# Editing a nanobody against HypA

The target is the hydrogenase expression/synthesis protein HypA from Eubacteriales.

Target sequence: MHEASIAAEILMIVFTNIKAYNLKRVTLVLIKVGTFNAIDKESLTFAFNALTKGTACEGATIDLVTIDGFELLVEKIEGE

Starting nanobody, numbered sequentially rather than by an antibody scheme: QWQLVESGGGLVQAGGSLRLSCTASGFTISNYVMGWYRQTAGNEREWVAAILSDGYIGYADSVKGRFTISRDNAKNTVYLQMNSLKPEDTAVYYCAARPLYREHLDERSLYWGQGTPVTVSS

All structures here are predicted, and every binding outcome is computed from their interfaces rather than measured.

## Candidate 1

A50Y and I57V alter the binder's CDR2, where A50 rests against target F36 and F70 and I57 grazes F36. The pair is predicted to leave the nanobody binding less tightly than the starting design, which remains the template for further edits. No reliable pose emerges, though tyrosine may be too large for alanine's place.

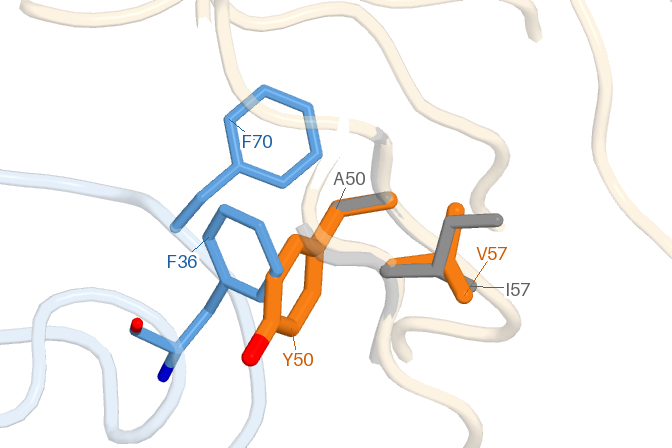
A50Y and I57V overlaid on the template's pose, with old side chains gray, new ones orange, and target F36 and F70 blue. Throughout, dashed lines are the polar contacts of just the one model drawn; only those that persist from model to model count as bonds in the text.

## Candidate 2

G58V and R102N change residues that lightly touch target F36 and E9, respectively. If both are introduced, predicted binding weakens greatly, so the template stands. The pose is uncertain, and such faint original contacts do not explain the loss.

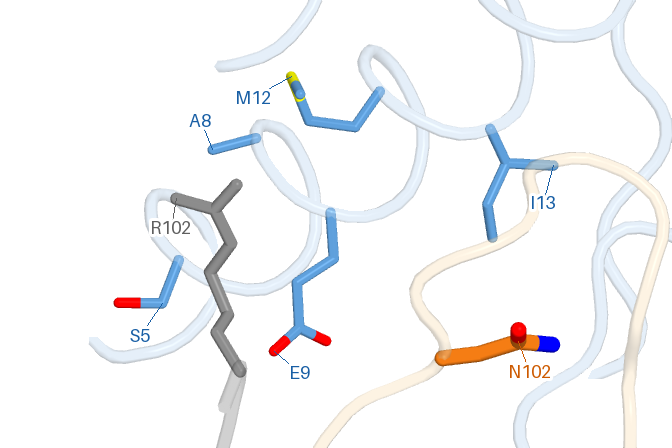
R102N overlaid on the template's pose near target E9, M12 and I13.

## Candidate 3

R98Q, R102K and L105D alter CDR3. Binder R98 hydrogen-bonds to target N37 and the F70 backbone and lies against F70, E71 and L72; R102 and L105 skim target E9 and I13. The combination is unfavorable for predicted binding and is dropped. No dependable pose results, but the shorter glutamine may fail to reach arginine's partners.

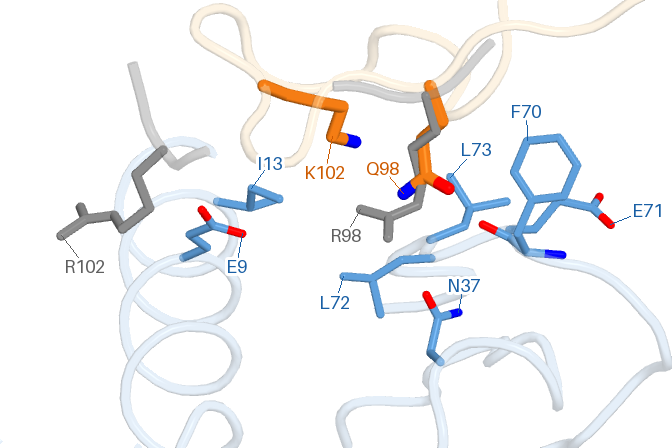
R98Q and R102K overlaid on the template's pose near target E9, N37, F70 and E71.

## Candidate 4

T28S trims a CDR1 residue with no steady target contact. Here the computed result is approximate parity with the template, which is kept. Serine makes no steady contact either, so the missing methyl group probably matters little.

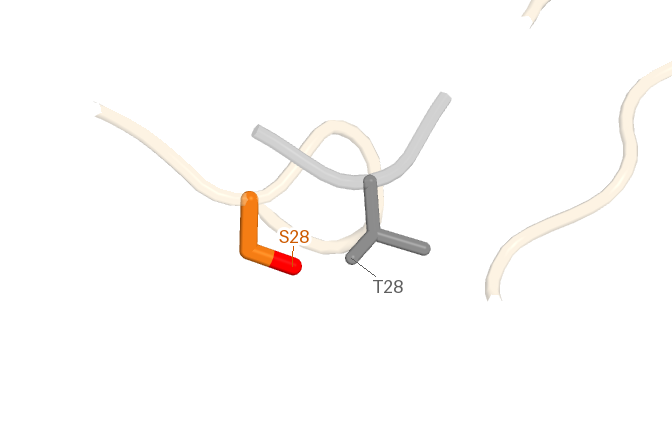
T28S, with no target residue close enough to draw.

## Candidate 5

G58M enlarges a CDR2 residue that grazes target F36, and L110D replaces a CDR3 leucine lying against target F70 and E71. The edits are expected to leave the nanobody binding less tightly and are discarded. The pose is unresolved, but aspartate could both sacrifice nonpolar contact and repel E71.

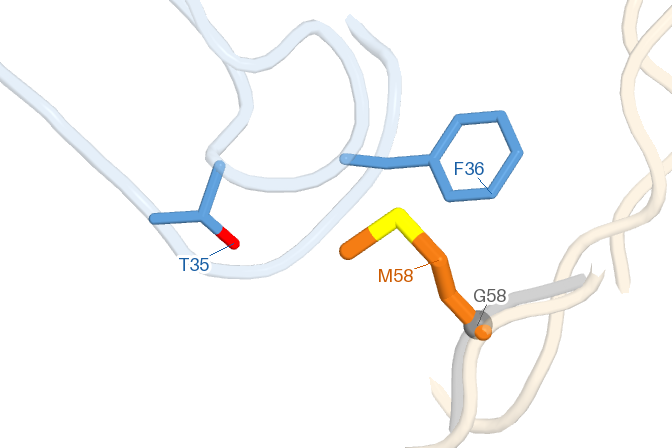
G58M overlaid on the template's pose near target T35 and F36.

## Candidate 6

G35L adds a side chain where CDR1 just reaches target F70. If it is introduced, modelled binding weakens sharply, and the template stays. No convincing pose is found; glycine probably leaves room for the F70 ring that leucine would fill.

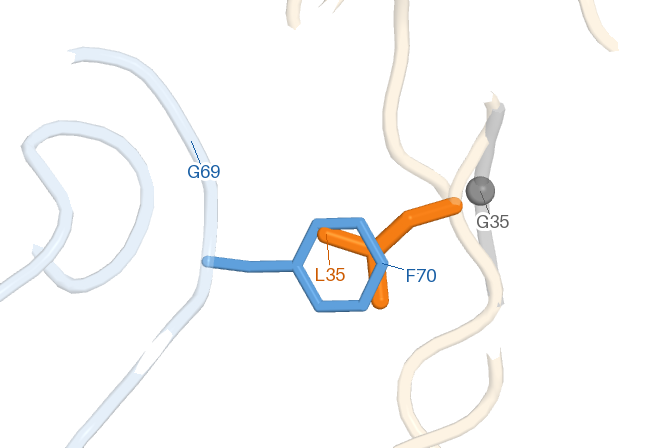
G35L overlaid on the template's pose near target G69 and F70.

## Candidate 7

I51V in CDR2 and S109V in CDR3 change residues that brush target F36 and L72, respectively. The pair is computed to be unfavorable for binding and is not kept. With no reliable pose, the contacts offer no clear reason.

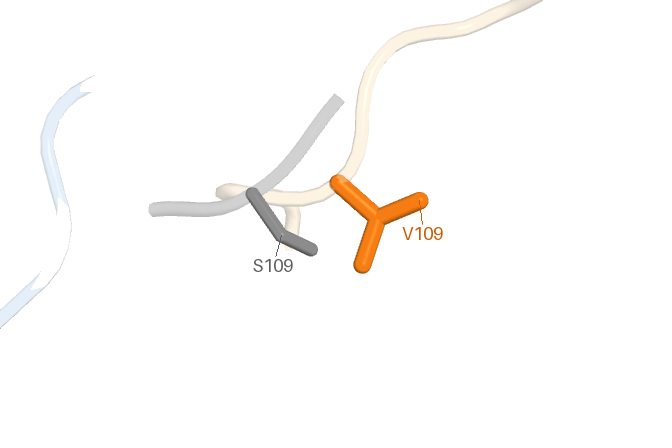
S109V, with no target residue near enough to show.

## Candidate 8

E103L replaces a CDR3 glutamate that has no steady target contact. When binding is modelled, the result is a gain, and this candidate becomes the template.

L103 nestles against target I6, E9, I10, L72 and L73. Binder H104 and D106 gain backbone hydrogen bonds with the backbone of target V74, and framework Y37 gains packing against target E71. Leucine probably suits this largely nonpolar patch between helix and strand better than a charged residue, helping the loop settle along the strand.

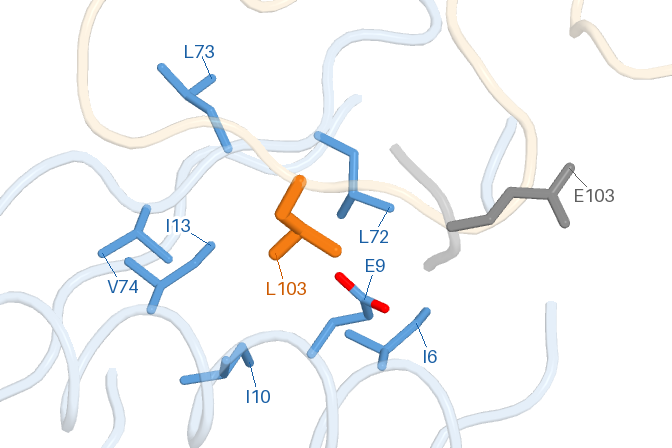
E103L, with the old binder overlaid on the new pose, near target I6, E9, I10, L72 and L73.

## Candidate 9

A50S adds a hydroxyl to the CDR2 alanine that meets target F36 and F70. The edit is predicted to leave the nanobody binding far less tightly, so alanine stays. No trustworthy pose emerges. The space beside the two rings may tolerate neither extra bulk nor a polar group lacking a partner.

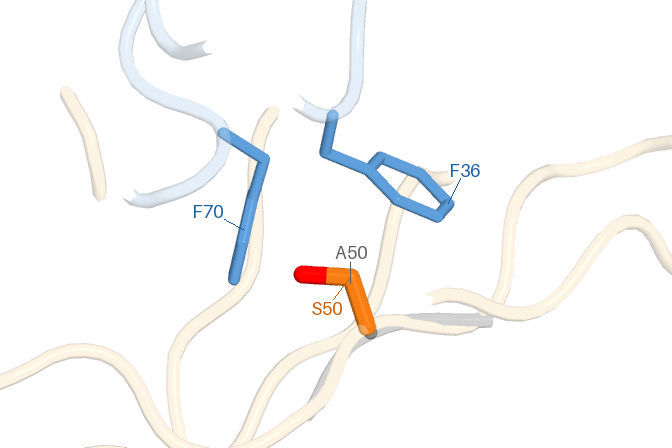
A50S overlaid on the template's pose near target F36 and F70.

## Candidate 10

L52F, L105V and S109D come together. Binder L52 contacts target F36; L105 lies against target I13, N17, V74 and I77; and S109 hydrogen-bonds to the target's L72 backbone and touches L73. If all three are introduced, binding is expected to weaken greatly, so none is kept. The pose is uncertain, and crowding by phenylalanine, valine's shorter reach or an acid near target E71 could each contribute.

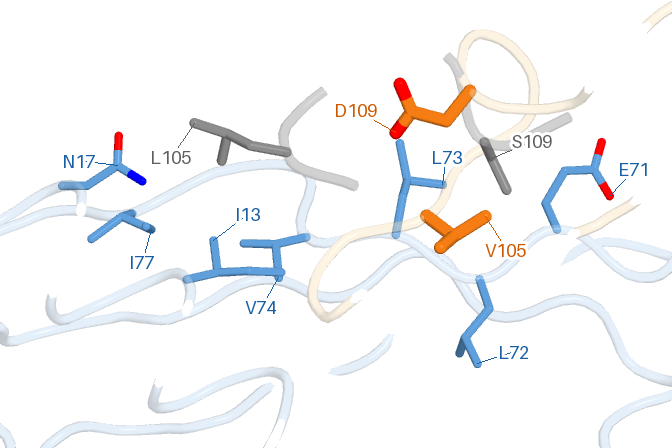
L105V and S109D overlaid on the template's pose near target I13, N17, L72, L73, V74 and I77.

## Candidate 11

R102I and H104A alter CDR3, where R102 grazes target E9 and L72 and H104 shares a backbone hydrogen bond with target V74. The pair is favorable for predicted binding and enters the template.

I102 contacts target I6, E9, I10, I13, L72 and L73, and its backbone hydrogen-bonds to E9. Binder L103 leaves I6 and E9 and pairs with the backbone of target L72 and V74, while A104 only brushes I13 and V74. Binder L105 gains contact with target E75, and Y37 loses its packing against E71. Isoleucine appears to take over the nonpolar patch as the loop shifts, although neither edit is tested alone.

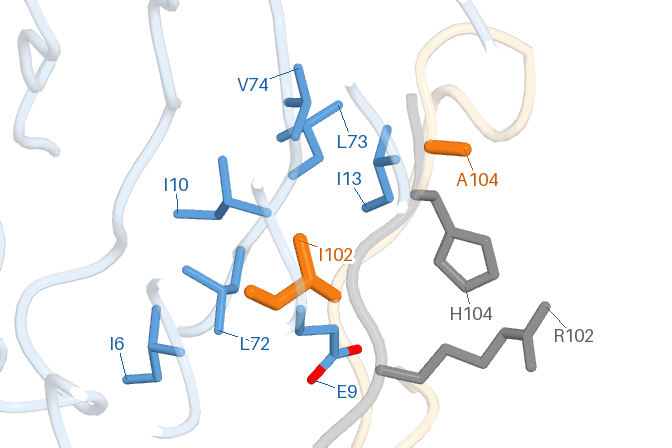
R102I and H104A near target I6, E9, I10, I13 and L72 to V74.

## Candidate 12

Y101R, I102K and L103Y rewrite the same loop. Y101 skims target E9, I102 fills the nonpolar patch, and L103 pairs with the target strand and touches L73. In computed binding, the result is a large loss relative to the template, which is retained. None of the new residues holds a steady contact, and binder L105 loses target E75. Lysine's charge may be poorly accommodated in the patch, though the other edits could contribute.

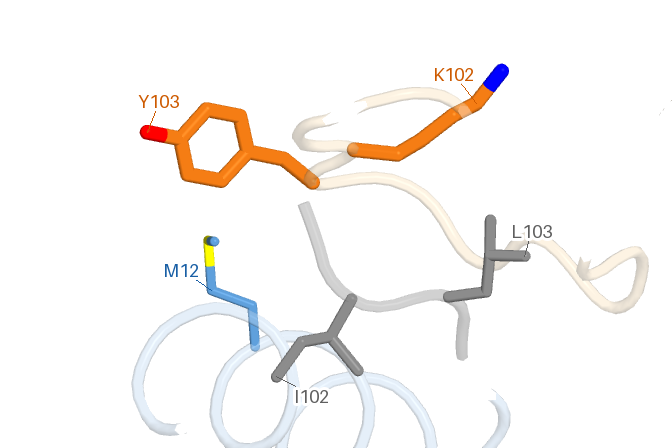
I102K and L103Y, with the old binder overlaid on the new pose, near target M12.

## Candidate 13

I57T, Y101R and L103Q replace two residues that graze target F36 and E9, respectively, and the leucine paired with target L72 and V74. The edits are predicted to leave the nanobody binding more tightly, and all join the template.

T57 and R101 remain marginal contacts. Q103 loses packing against target L73 but keeps the backbone bonds, which evidently do not require leucine. These contacts do not explain the gain.

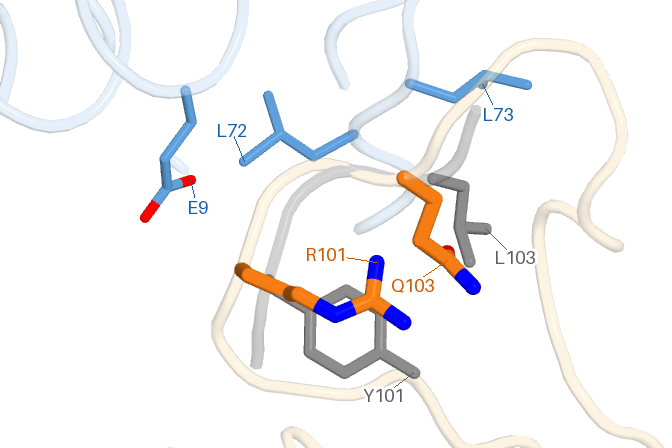
L103Q and Y101R near target E9, L72 and L73.

## Candidate 14

L52G and Y56R change two CDR2 residues that lean on target F36. If both are introduced, modelled binding improves, and the template adopts them.

G52 hardly reaches F36, but R56 lies against it and hydrogen-bonds to its backbone. Binder Q103 also gains contact with target L73. Arginine offers both a long nonpolar stem and a hydrogen-bonding tip, and glycine may give it room, but their contributions are not separated.

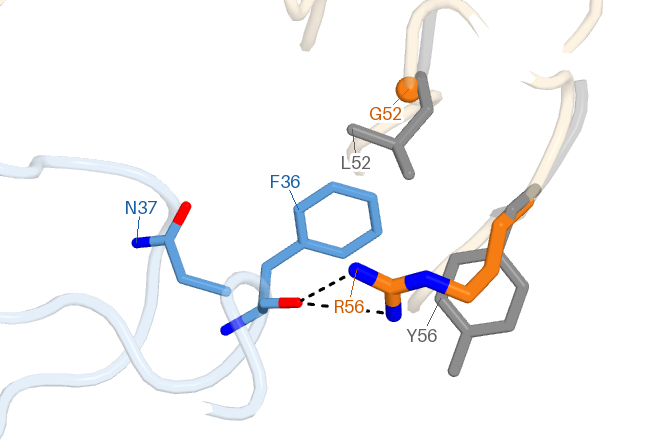
Y56R and L52G near target F36 and N37.

## Candidate 15

R56G removes the side chain bonded to target F36, and L110V shortens the one resting on target F70 and E71. The pair is strongly unfavorable for predicted binding and is dropped. No reliable pose remains, plausibly because contact is reduced at both aromatic residues.

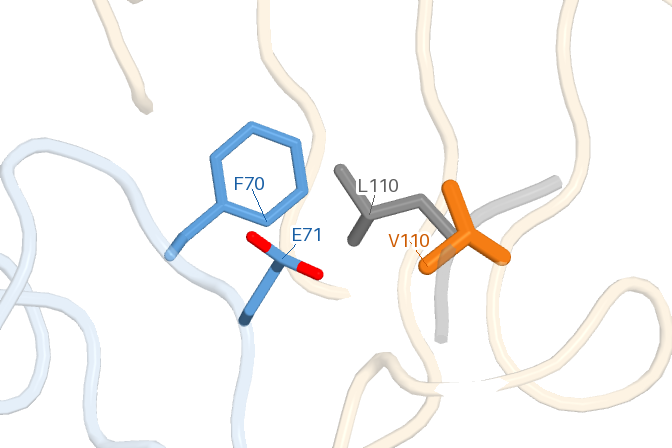
L110V overlaid on the template's pose near target F70 and E71.

## Candidate 16

A50L, T57Y and S109E are combined. Binder A50 meets target F36 and F70, T57 brushes F36, and S109 now touches and hydrogen-bonds to target E71. When binding is computed, the result is a large loss, leaving the template unchanged. The pose is unresolved; leucine may crowd the rings, and glutamate may repel E71.

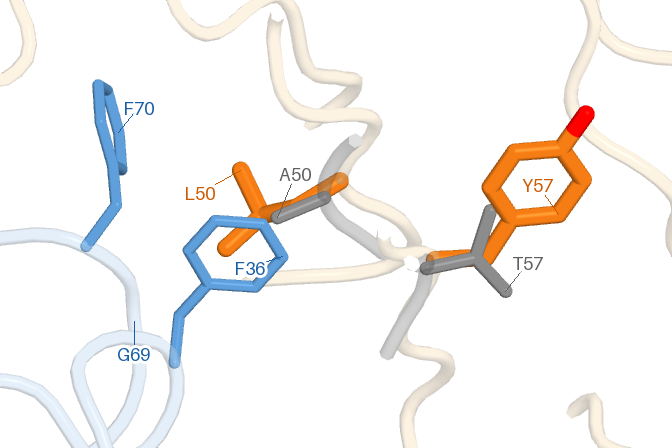
A50L and T57Y near target F36, G69 and F70.

## Candidate 17

I51L and T57V change CDR2 residues at the fringe of target F36. They are expected to leave the nanobody binding about as tightly and are not adopted. Both new residues still only graze F36, so swaps of similar size probably disturb little here.

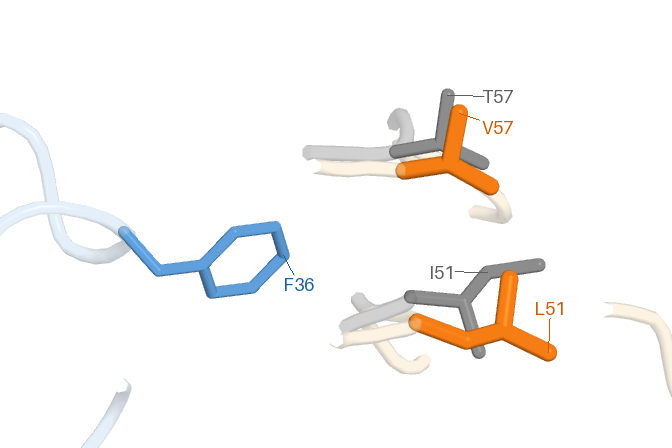
I51L and T57V near target F36.

## Candidate 18

V33M, I51W and R98H span all three CDRs. V33 contacts target F36 and F70, I51 skims F36, and R98 hydrogen-bonds to target N37 and the F70 backbone. If these edits are introduced, predicted binding falls steeply, so the template stands. No dependable pose emerges. Histidine may miss arginine's hydrogen bonds, and the two enlarged side chains may not fit.

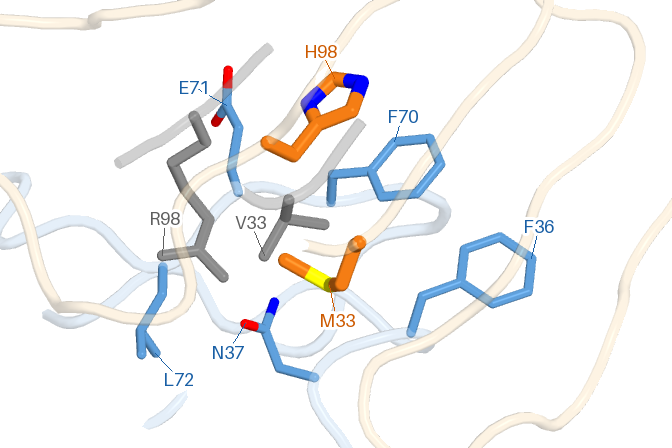
R98H and V33M near target F36, N37 and F70 to L72.

## Candidate 19

A50F and G58A enlarge the CDR2 alanine against target F36 and F70 and the glycine that brushes F36. The pair is strongly unfavorable for modelled binding and is discarded. The pose is uncertain, but the loss fits the inference that binder position 50 has little spare room.

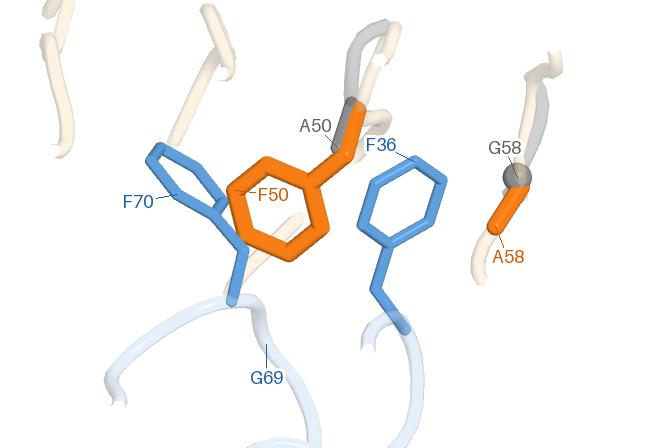
A50F and G58A overlaid on the template's pose near target F36, G69 and F70.

## The final design and what the target favors

Candidate 14 is the best overall, with predicted binding far better than the start. It carries L52G, Y56R, I57T, Y101R, R102I, E103Q (by way of leucine) and H104A.

Final sequence: QWQLVESGGGLVQAGGSLRLSCTASGFTISNYVMGWYRQTAGNEREWVAAIGSDGRTGYADSVKGRFTISRDNAKNTVYLQMNSLKPEDTAVYYCAARPLRIQALDERSLYWGQGTPVTVSS

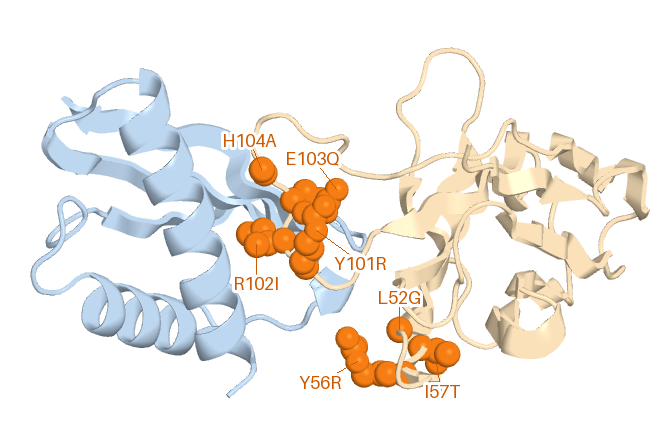
The final complex, with the target pale blue, the binder pale orange and side chains that differ from the start as orange spheres.

The predictions favor a close fit around target F36 and F70. The binder supplies it with aromatic Y37 and W47, small nonpolar V33, A50 and A96, and leucine at 110. Arginines at 56 and 98 combine packing with hydrogen bonds to the target backbone, and R98 also reaches target N37.

They also favor a CDR3 lying between the target's helix and strand. This calls for an aliphatic side chain, finally I102, against target I10, L72 and L73; backbone pairing from position 103, as leucine or glutamine, to target L72 and V74; and nonpolar L105 along target V74 to I77. Small A104 meets target I13, and polar S109 bonds to target E71.

The clearest edits to avoid are G35L and A50S, each unfavorable alone in the predictions. Combined edits also argue, less directly, against bulk at binder positions 50 and 58, shorter side chains at 56, 98 and 110, lysine in place of I102, and acids at 105, 109 and 110.